The target is a hemerythrin-like domain-containing protein from unclassified Rhodospirillales.

Target sequence: MKRPTLEWSDKFLIGIEELDYEHHCLVDDINKLHRELAGRKGADKDIELIKDTLGEIHARMQAHFALEEHVMEADAYPHYWEHKAEHEKLLDDYTEFMTKFERDPNMDDQEAMEDTLRLWIVDHIIASDKKMSRMIKDANK

Starting binder: SKREELKRMFKKILKLARKYNKRSRRYYDKLAKKLDEVFESNDEEEFKPLKRDMFLIKYVLVNKYLPKNSKARKELLKLLR

A model of the two together, with the target as the first chain:
């Protein structure tokens, strides 16, 4: 059974335009990866295509989190270290997935791992990034 | 010219990113090809997202990958002010 893609909606908007654009790009990239992983049915995956998409997401995620950390530093966000720790955990888990895929592109738990990462990224945006945006905006009133 | 300097700077950013973030090297190679196309076409609509991607990649290099005292880091900090 195919697993559903993420449906972009206003629930992802945190109210900082540059970050909202990056979040939309990330959701699109995650959906692309999901389709690429799901398109294989016990036959030869396009391993190079999936590696390309994994690397693209990794680079964009790093850049996006660095921009968020810059915003948090500039505004002296009181939960900076907790938020940064979420970024580091997400990147570490994502890197672990990339490493496991490179070692074993046919591993049994790959869809479950991808789902876990998707839900983590969604929860980060909807909860942590939205809280950050609200608190930064409230502090600048 | 300013245009040629900007293209060289973007190429340097991508080469450094490729070196330090090997897991994403194919993405940086894809951007390098896009860079050549955009600078040949002189298409402002394609240039804006490329410029934005270069800024973010530079930011990651400066803050996460390049050694604090490296010549490359100093050069990137000067170019992006």
């Amino acid at each position: 059974m195919k697993r559903p893609t993420l449906e972009w909606s206003d629930k992802f908007l945190i109210g900082i335009e540059e970050l909202d654009y990056e979040h939309h790009c990330l959701v699109d990239d995650i959906n692309k990866l999901h389709r690429e992983l799901a398109g294989r049915k016990g036959a030869d995956k396009d391993i190079e295509l999936i590696k390309d998409t994994l690397g693209e997401i990794h680079a964009r995620m790093q850049a996006h989190f660095a921009l968020e950390e810059h915003v948090m530093e500039a505004d002296a966000y009181p939960h900076y270290w907790e938020h940064k720790a979420e970024h580091e955990k997400l990147l570490d888990d994502y890197t672990e997935f990339m490493t496991k895929f490179e070692r074993d592109p046919n591993m049994d738990d790959q869809e479950a791992m991808e789902d876990t990462l998707r839900l983590w990224i969604v929860d980060h945006i909807i909860a942590s990034d939205k809280k950050m945006s609200r608190m930064i905006k409230d502090a600048n009133k | 010219s300013k245009r040629e300097e900007l293209k060289r700077m973007f190429k340097k950013i991508l080469k450094l990113a490729r070196k330090y973030n090997k897991r994403s090297r194919r993405y940086y190679d894809k951007l390098a090809k896009k860079l050549d196309e955009v600078f040949e076409s002189n298409d402002e609509e394609e240039f804006k997202p490329l410029k934005r991607d270069m800024f973010l990649i530079k930011y990651v290099l400066v803050n996460k990958y390049l050694p604090k005292n490296s010549k490359a880091r100093k050069e990137l900090l000067k170019l992006l002010r």

All structures and effects described here come from a structural model, so they are plausible predictions that no experiment has checked.

## Step 1: L56S

L56, on the binder's third helix, rests against the target's E22 and L67. Swapping it for serine is predicted to impair binding, and the starting sequence remains the working design. The model cannot place the variant reliably, perhaps because the smaller side chain gives up nonpolar contact with L67.

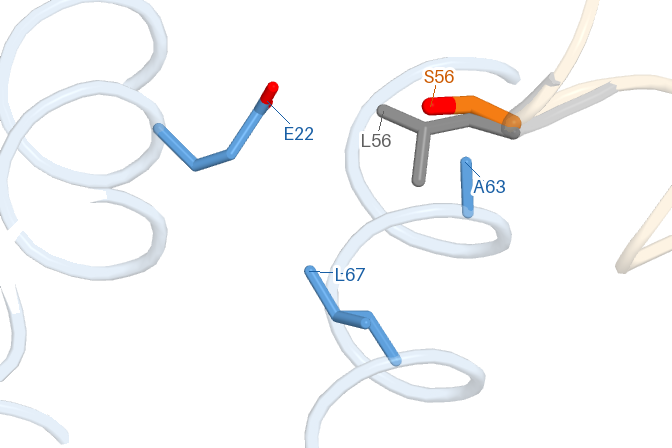
L56S overlaid on the earlier pose near target E22, A63 and L67, with the old side chain gray, the new one orange and target residues blue. Here and below, any dashes link polar atoms that lie close in one sampled model; a bond that most other predictions lack is treated as absent in the text.

## Step 2: N21Y and R23Q

In the loop before the binder's second helix, N21 hydrogen-bonds to target Q62, while R23 lies against target T95 and hydrogen-bonds to T99. Predicted affinity falls with these swaps, and both are dropped. The variant's position is uncertain. Glutamine lacks arginine's reach and charge, and tyrosine is much bulkier than asparagine, so either could be responsible.

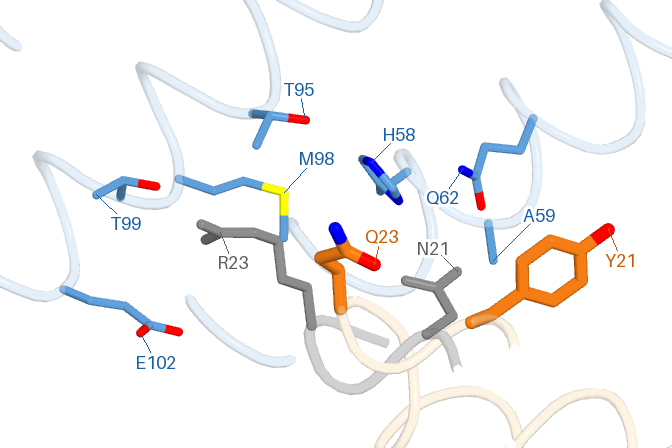
N21Y and R23Q with target H58, Q62, T95, T99 and E102.

## Step 3: L56V

Valine replaces the binder leucine that touches target E22 and L67. The variant ranks worse and is set aside, again without a dependable pose. Nonpolar character alone seems insufficient here: valine is shorter than leucine and less comfortable in a helix.

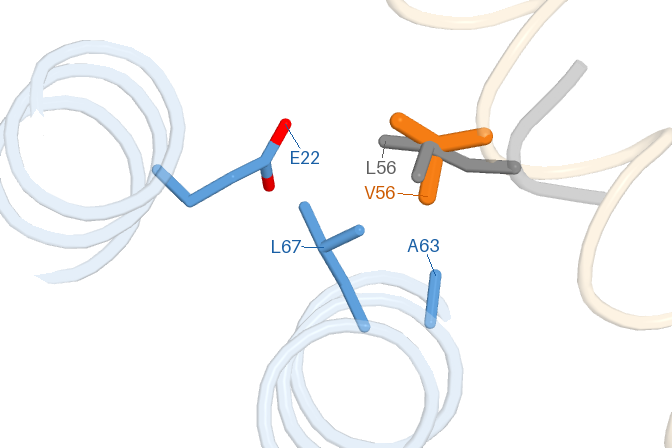
L56V beside target E22, A63 and L67.

## Step 4: N21E and R52F

Binder N21 hydrogen-bonds to target Q62. R52, on the third helix, forms salt bridges with target E18 and E22 and leans on Y21. The pair of swaps is predicted to be helpful and enters the working design.

Binder E21 only grazes target H58 and Q62, while F52 lies against E18 and E22. Binder L56 gains contact with target A63 and R23 hydrogen-bonds to the backbone of target T95, although D53 loses its salt bridge to target R60. The ring may make good use of the glutamates' nonpolar stems, but the two swaps cannot be credited separately.

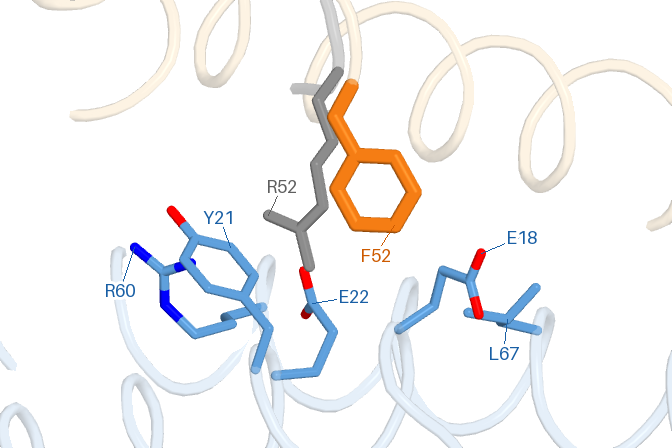
R52F among target E18, Y21, E22, R60 and L67.

## Step 5: P49H

P49, in the binder's third helix, only brushes target Y21. With histidine there, the design is predicted to bind more tightly, and the swap is kept. H49 is just as marginal a contact. Elsewhere, binder S24 settles against target G55 and binder Y59 leaves target H70. These contacts do not explain the gain, though removing a proline may let the helix form more regularly.

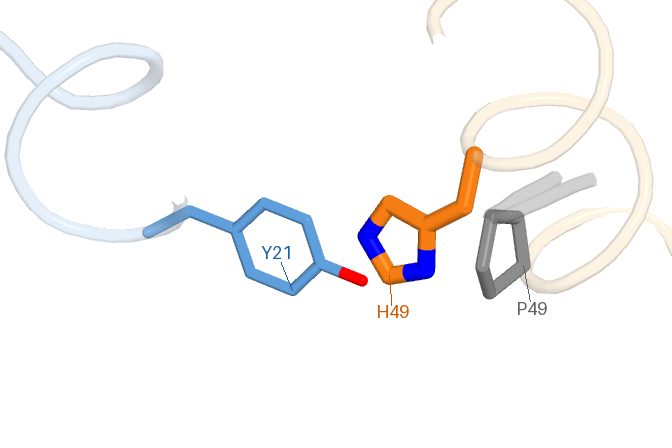
P49H next to target Y21.

## Step 6: R26K and V60Y

R26, on the binder's second helix, rests on target D52 and forms a salt bridge with it. V60, on the third, sits against target Q62 and A63. The combination is predicted to be harmful and is discarded. No trustworthy pose emerges. Lysine preserves the charge, which makes the bulky tyrosine the more obvious suspect.

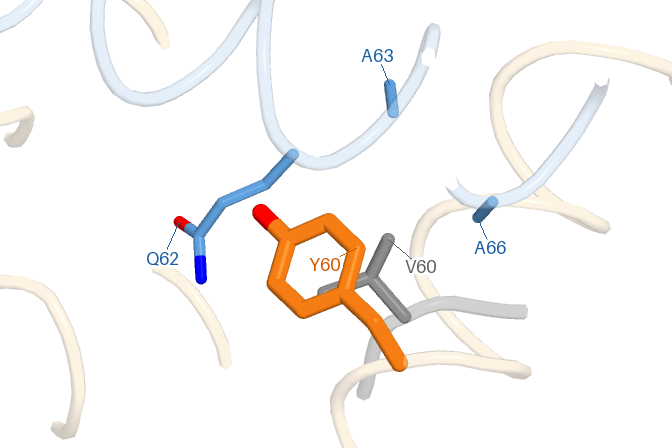
V60Y with target Q62, A63 and A66.

## Step 7: V60Y

Tyrosine now replaces binder V60, the neighbor of target Q62 and A63, with no accompanying swap. Predicted affinity falls, so valine stays. The placement is again uncertain, and the likeliest reading is that a large ring does not fit so close to the target helix. This could account for step 6, leaving the effect of R26K unknown.

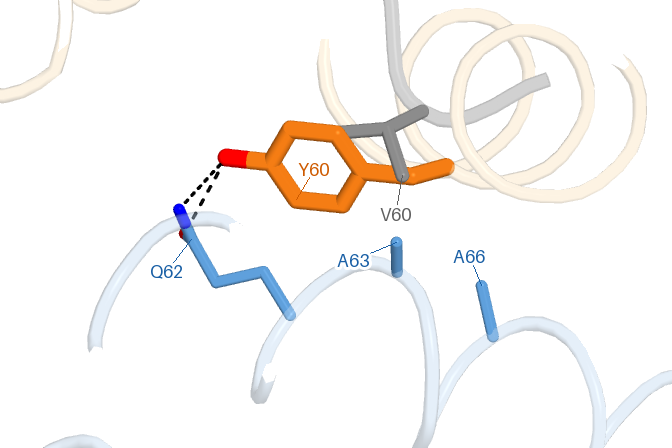
V60Y as a single swap, beside target Q62, A63 and A66.

## Step 8: S24N, Y27F and Y59F

S24, in the binder's loop, touches target G55 and hydrogen-bonds to its backbone. Y27, on the second helix, covers target E56 and A59, and Y59, on the third, meets target A66. This variant ranks far worse and is not retained. Each swap removes a hydroxyl, but with no reliable pose the loss cannot be traced to any one of them.

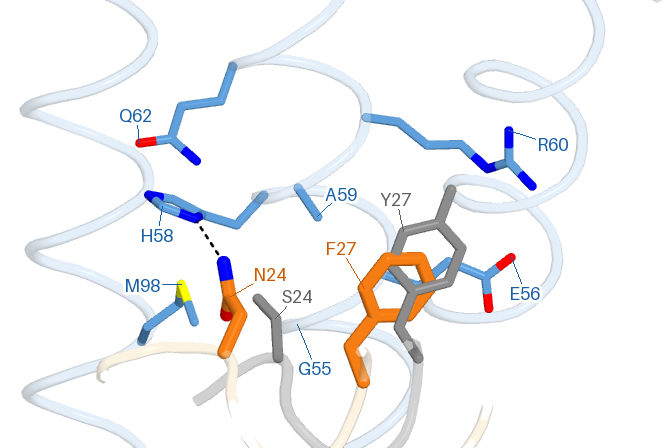
S24N and Y27F near target G55, E56, H58, A59 and R60.

## Step 9: R23E

In the working design, binder R23 lies along target M98 and E102, with a hydrogen bond to T99 and a salt bridge to E102. Glutamate is predicted to impair binding severely, so arginine remains. The model finds no convincing arrangement. Reversing the charge presumably turns attraction to E102 into repulsion.

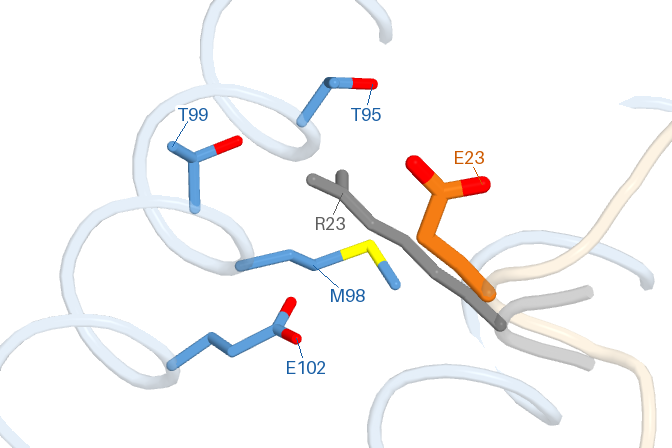
R23E facing target T95, M98, T99 and E102.

## Step 10: F55H

F55, on the binder's third helix, makes no consistent contact with the target. The histidine variant is predicted to bind more weakly and is left behind. Its pose is uncertain, and no lost contact at this position accounts for the result.

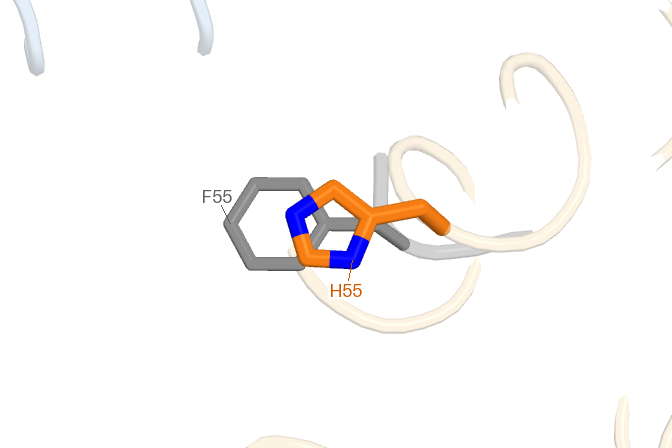
F55H, with no target residue near enough to be drawn.

## Step 11: Y59F

This swap removes only the hydroxyl from binder Y59, which rests on target A66. The design ranks worse, and tyrosine is retained. F59 touches target H70 instead, and binder S24 loses its close fit against target G55. The hydroxyl may help position the ring, since it hydrogen-bonds to H70 in the starting design. That bond is absent from the working design, however, so the explanation is tentative.

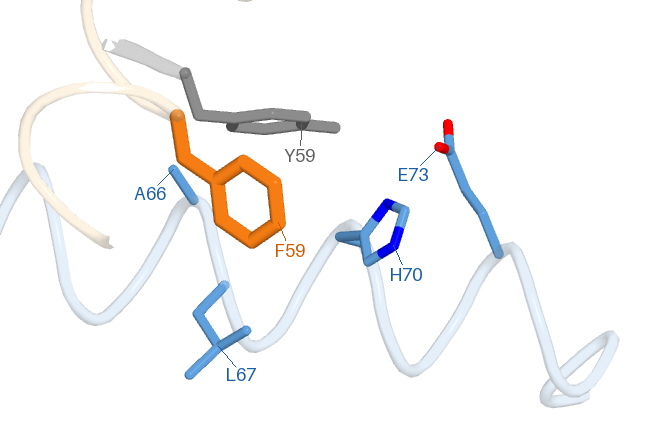
Y59F with target A66, L67, H70 and E73.

## Step 12: E21A, L56R and Y65R

Binder E21 and Y65 both hydrogen-bond to target Q62 at this stage, with Y65 also lying against it. Binder L56 touches target A63 and L67. Predicted affinity drops steeply, and none of the swaps survives. The variant cannot be placed with confidence. Disrupting the bonds to Q62 and pushing a long, charged side chain toward A63 and L67 are both plausible causes.

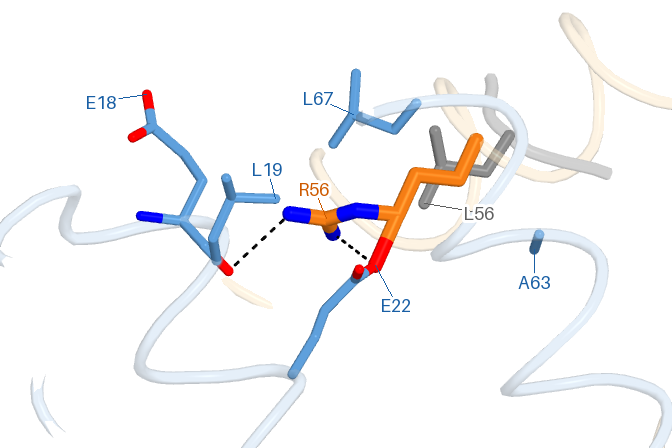
L56R among target E18, L19, E22, A63 and L67.

## Step 13: R23I

Isoleucine replaces the binder arginine that reaches target M98, T99 and E102. The swap is predicted to be very harmful and is rejected, with no dependable pose. Isoleucine could offer nonpolar contact to M98 but no hydrogen bond or salt bridge. Together with R23E, this suggests that the site needs a long, positive side chain.

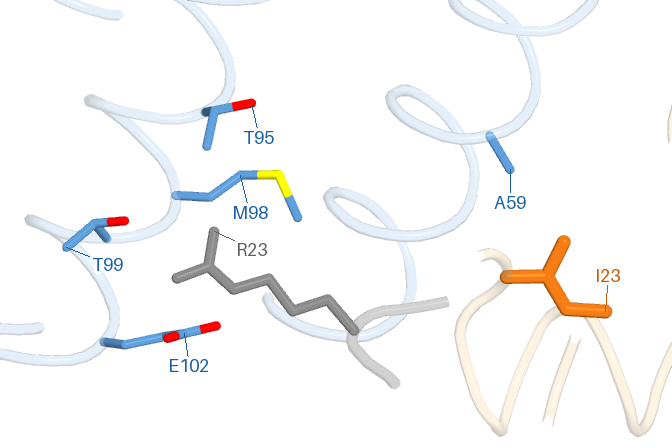
R23I overlaid on the earlier pose near target T95, M98, T99 and E102.

## Step 14: S24N, Y27F and F55H

Binder S24 touches target G55 and bonds to its backbone, Y27 covers target E56 and A59, and F55 has no steady partner. Together the swaps are predicted to improve binding, and all join the working design.

Binder N24 fits against target G55 and A59 and hydrogen-bonds to H58. F27 keeps the old ring's contacts and adds target R60, while H55 touches and hydrogen-bonds to target E18. Binder K48 gains a salt bridge to target E17, F52 also reaches E17, and L56 meets target H64, though R23 loses its bond to target T99.

Each of these swaps has appeared in a variant that ranked worse, so their value seems to depend on their company. The new polar contacts may support one another in a slightly adjusted fit.

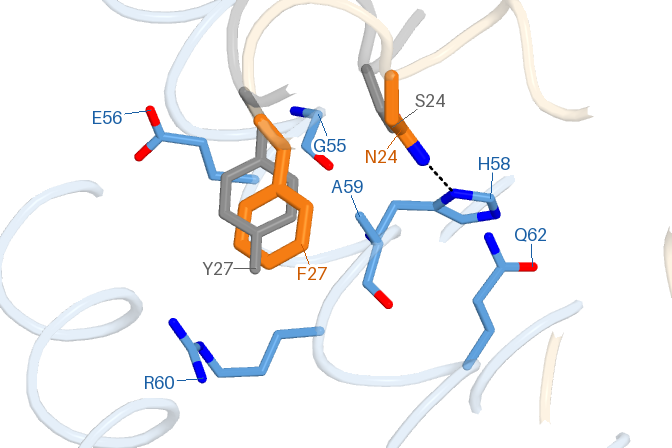
S24N and Y27F with target G55, E56, H58, A59, R60 and Q62.

## Step 15: L56S

Binder L56 now sits among target E22, A63, H64 and L67. With serine in its place, predicted affinity rises sharply, and the swap is carried forward.

S56 hydrogen-bonds to target E22 while still touching A63 and L67. Binder D53 now rests against target Y21, hydrogen-bonds to it and escapes an unfavorable approach to E22. The same swap ranks worse in step 1, so the background matters. Possibly the loss of binder R52 leaves E22 in need of a polar partner, while the contacts gained since then make leucine's bulk dispensable.

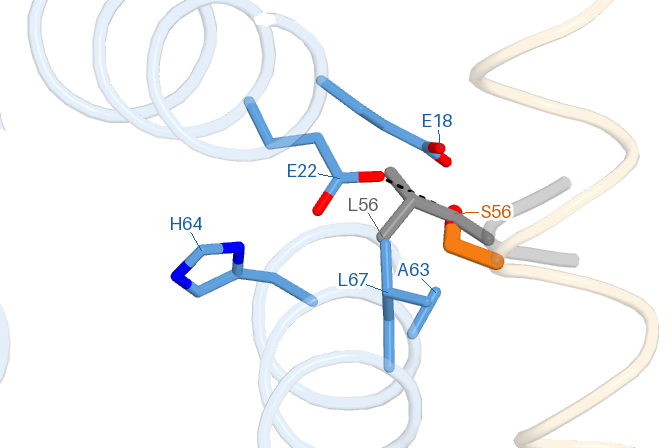
L56S among target E18, E22, A63, H64 and L67.

## Step 16: R23M, F27L and Y59R

Binder R23 touches target M98 and pairs with E102, and F27 covers target E56, A59 and R60. Binder Y59 lies across target A66, L67 and H70, hydrogen-bonding to the histidine. The variant is predicted to bind much more weakly, and the working design stands.

M23 and L27 make only glancing contacts. R59 keeps the tyrosine's neighbors and adds a salt bridge to target E18, but lacks the bond to H70. Binder N24 loses its hold on target G55 and H58, and H55 its bond to E18. The new salt bridge apparently cannot offset these losses, though no single swap can be blamed.

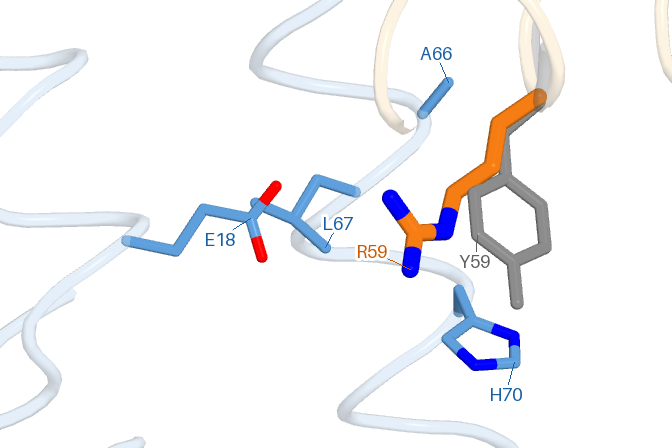
Y59R with target E18, A66, L67 and H70.

## Step 17: K48N

K48, on the binder's third helix, lies against target E17 and forms a salt bridge with it. Asparagine is predicted to be harmless but brings no clear gain, so lysine stays. N48 has no steady target contact, which suggests that the salt bridge contributes little, perhaps because it is exposed to water.

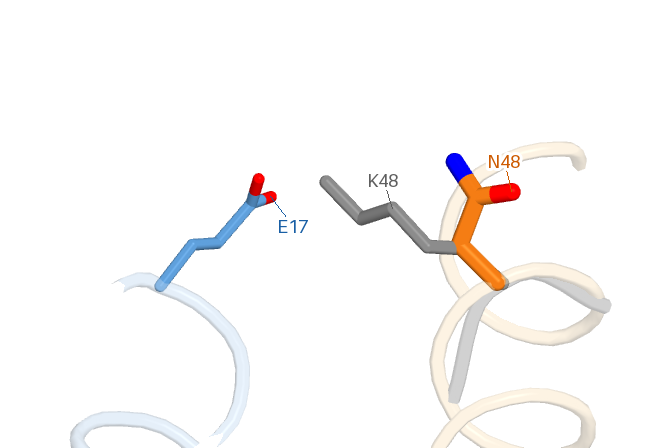
K48N beside target E17.

## Step 18: E21L and R26Y

Binder E21 hydrogen-bonds to target Q62, and R26 rests on and pairs with target D52. The swaps are predicted to impair binding and are not adopted.

L21 and Y26 merely skim those partners. Binder N24 trades its close fit on target G55 for a backbone hydrogen bond, K64 loses its bond to Q62, and Y65 no longer lies against Q62. Losing the salt bridge or loosening the contacts around Q62 could each explain the decline.

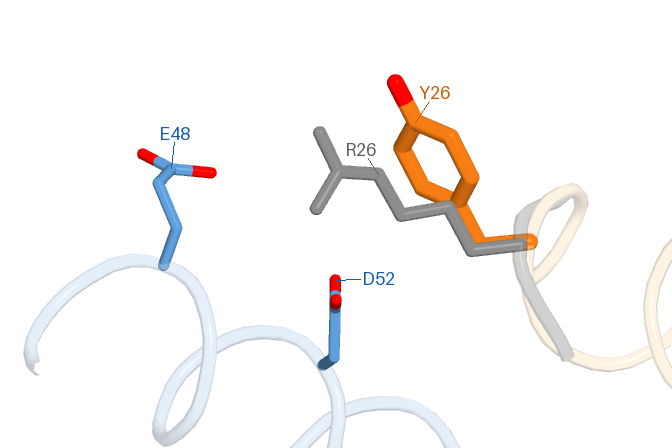
R26Y near target E48 and D52.

## What this target wants

The best design comes from step 15 and ranks far better than the start, with a confidently modelled interface. It carries N21E, S24N, Y27F, P49H, R52F, F55H and L56S.

Final binder: SKREELKRMFKKILKLARKYEKRNRRFYDKLAKKLDEVFESNDEEEFKHLKFDMHSIKYVLVNKYLPKNSKARKELLKLLR

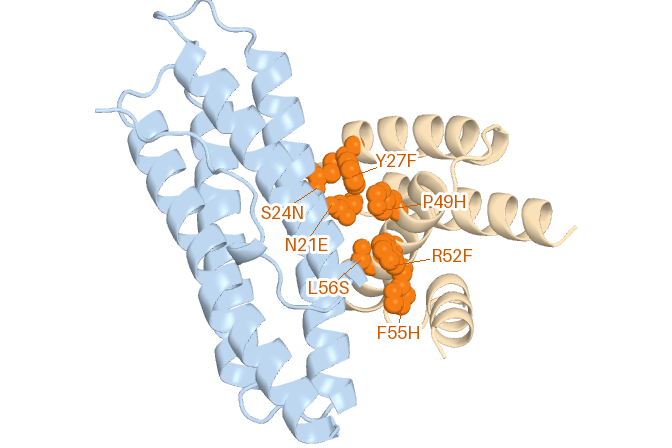
The final complex, with the target pale blue, the binder pale orange and side chains that differ from the start as orange spheres.

In the binder's loop and second helix, the predictions favor a long, positive side chain at 23 for target E102, the clearest single requirement. With less direct evidence, they favor asparagine at 24 for target H58, arginine at 26 for D52 and an aromatic ring at 27 over E56, A59 and R60. Polar side chains at binder 21, 64 and 65 supply hydrogen bonds to target Q62.

Along the third helix, the predictions favor histidine over proline at 49, a compact valine at 60 and tyrosine at 59 against target A66, L67 and H70. The acidic patch of target E17, E18 and E22 is best met here by phenylalanine at 52 and hydrogen-bond donors at 55 and 56. Those donors help only in the right setting, as each ranks worse alone in an earlier background.

The swaps to avoid are acidic or nonpolar residues at 23, a bulky ring at 60 and removal of the hydroxyl at 59. Salt bridges are not equally valuable in these predictions: the one from binder 48 is dispensable, and the design improves in the step that removes those from 52.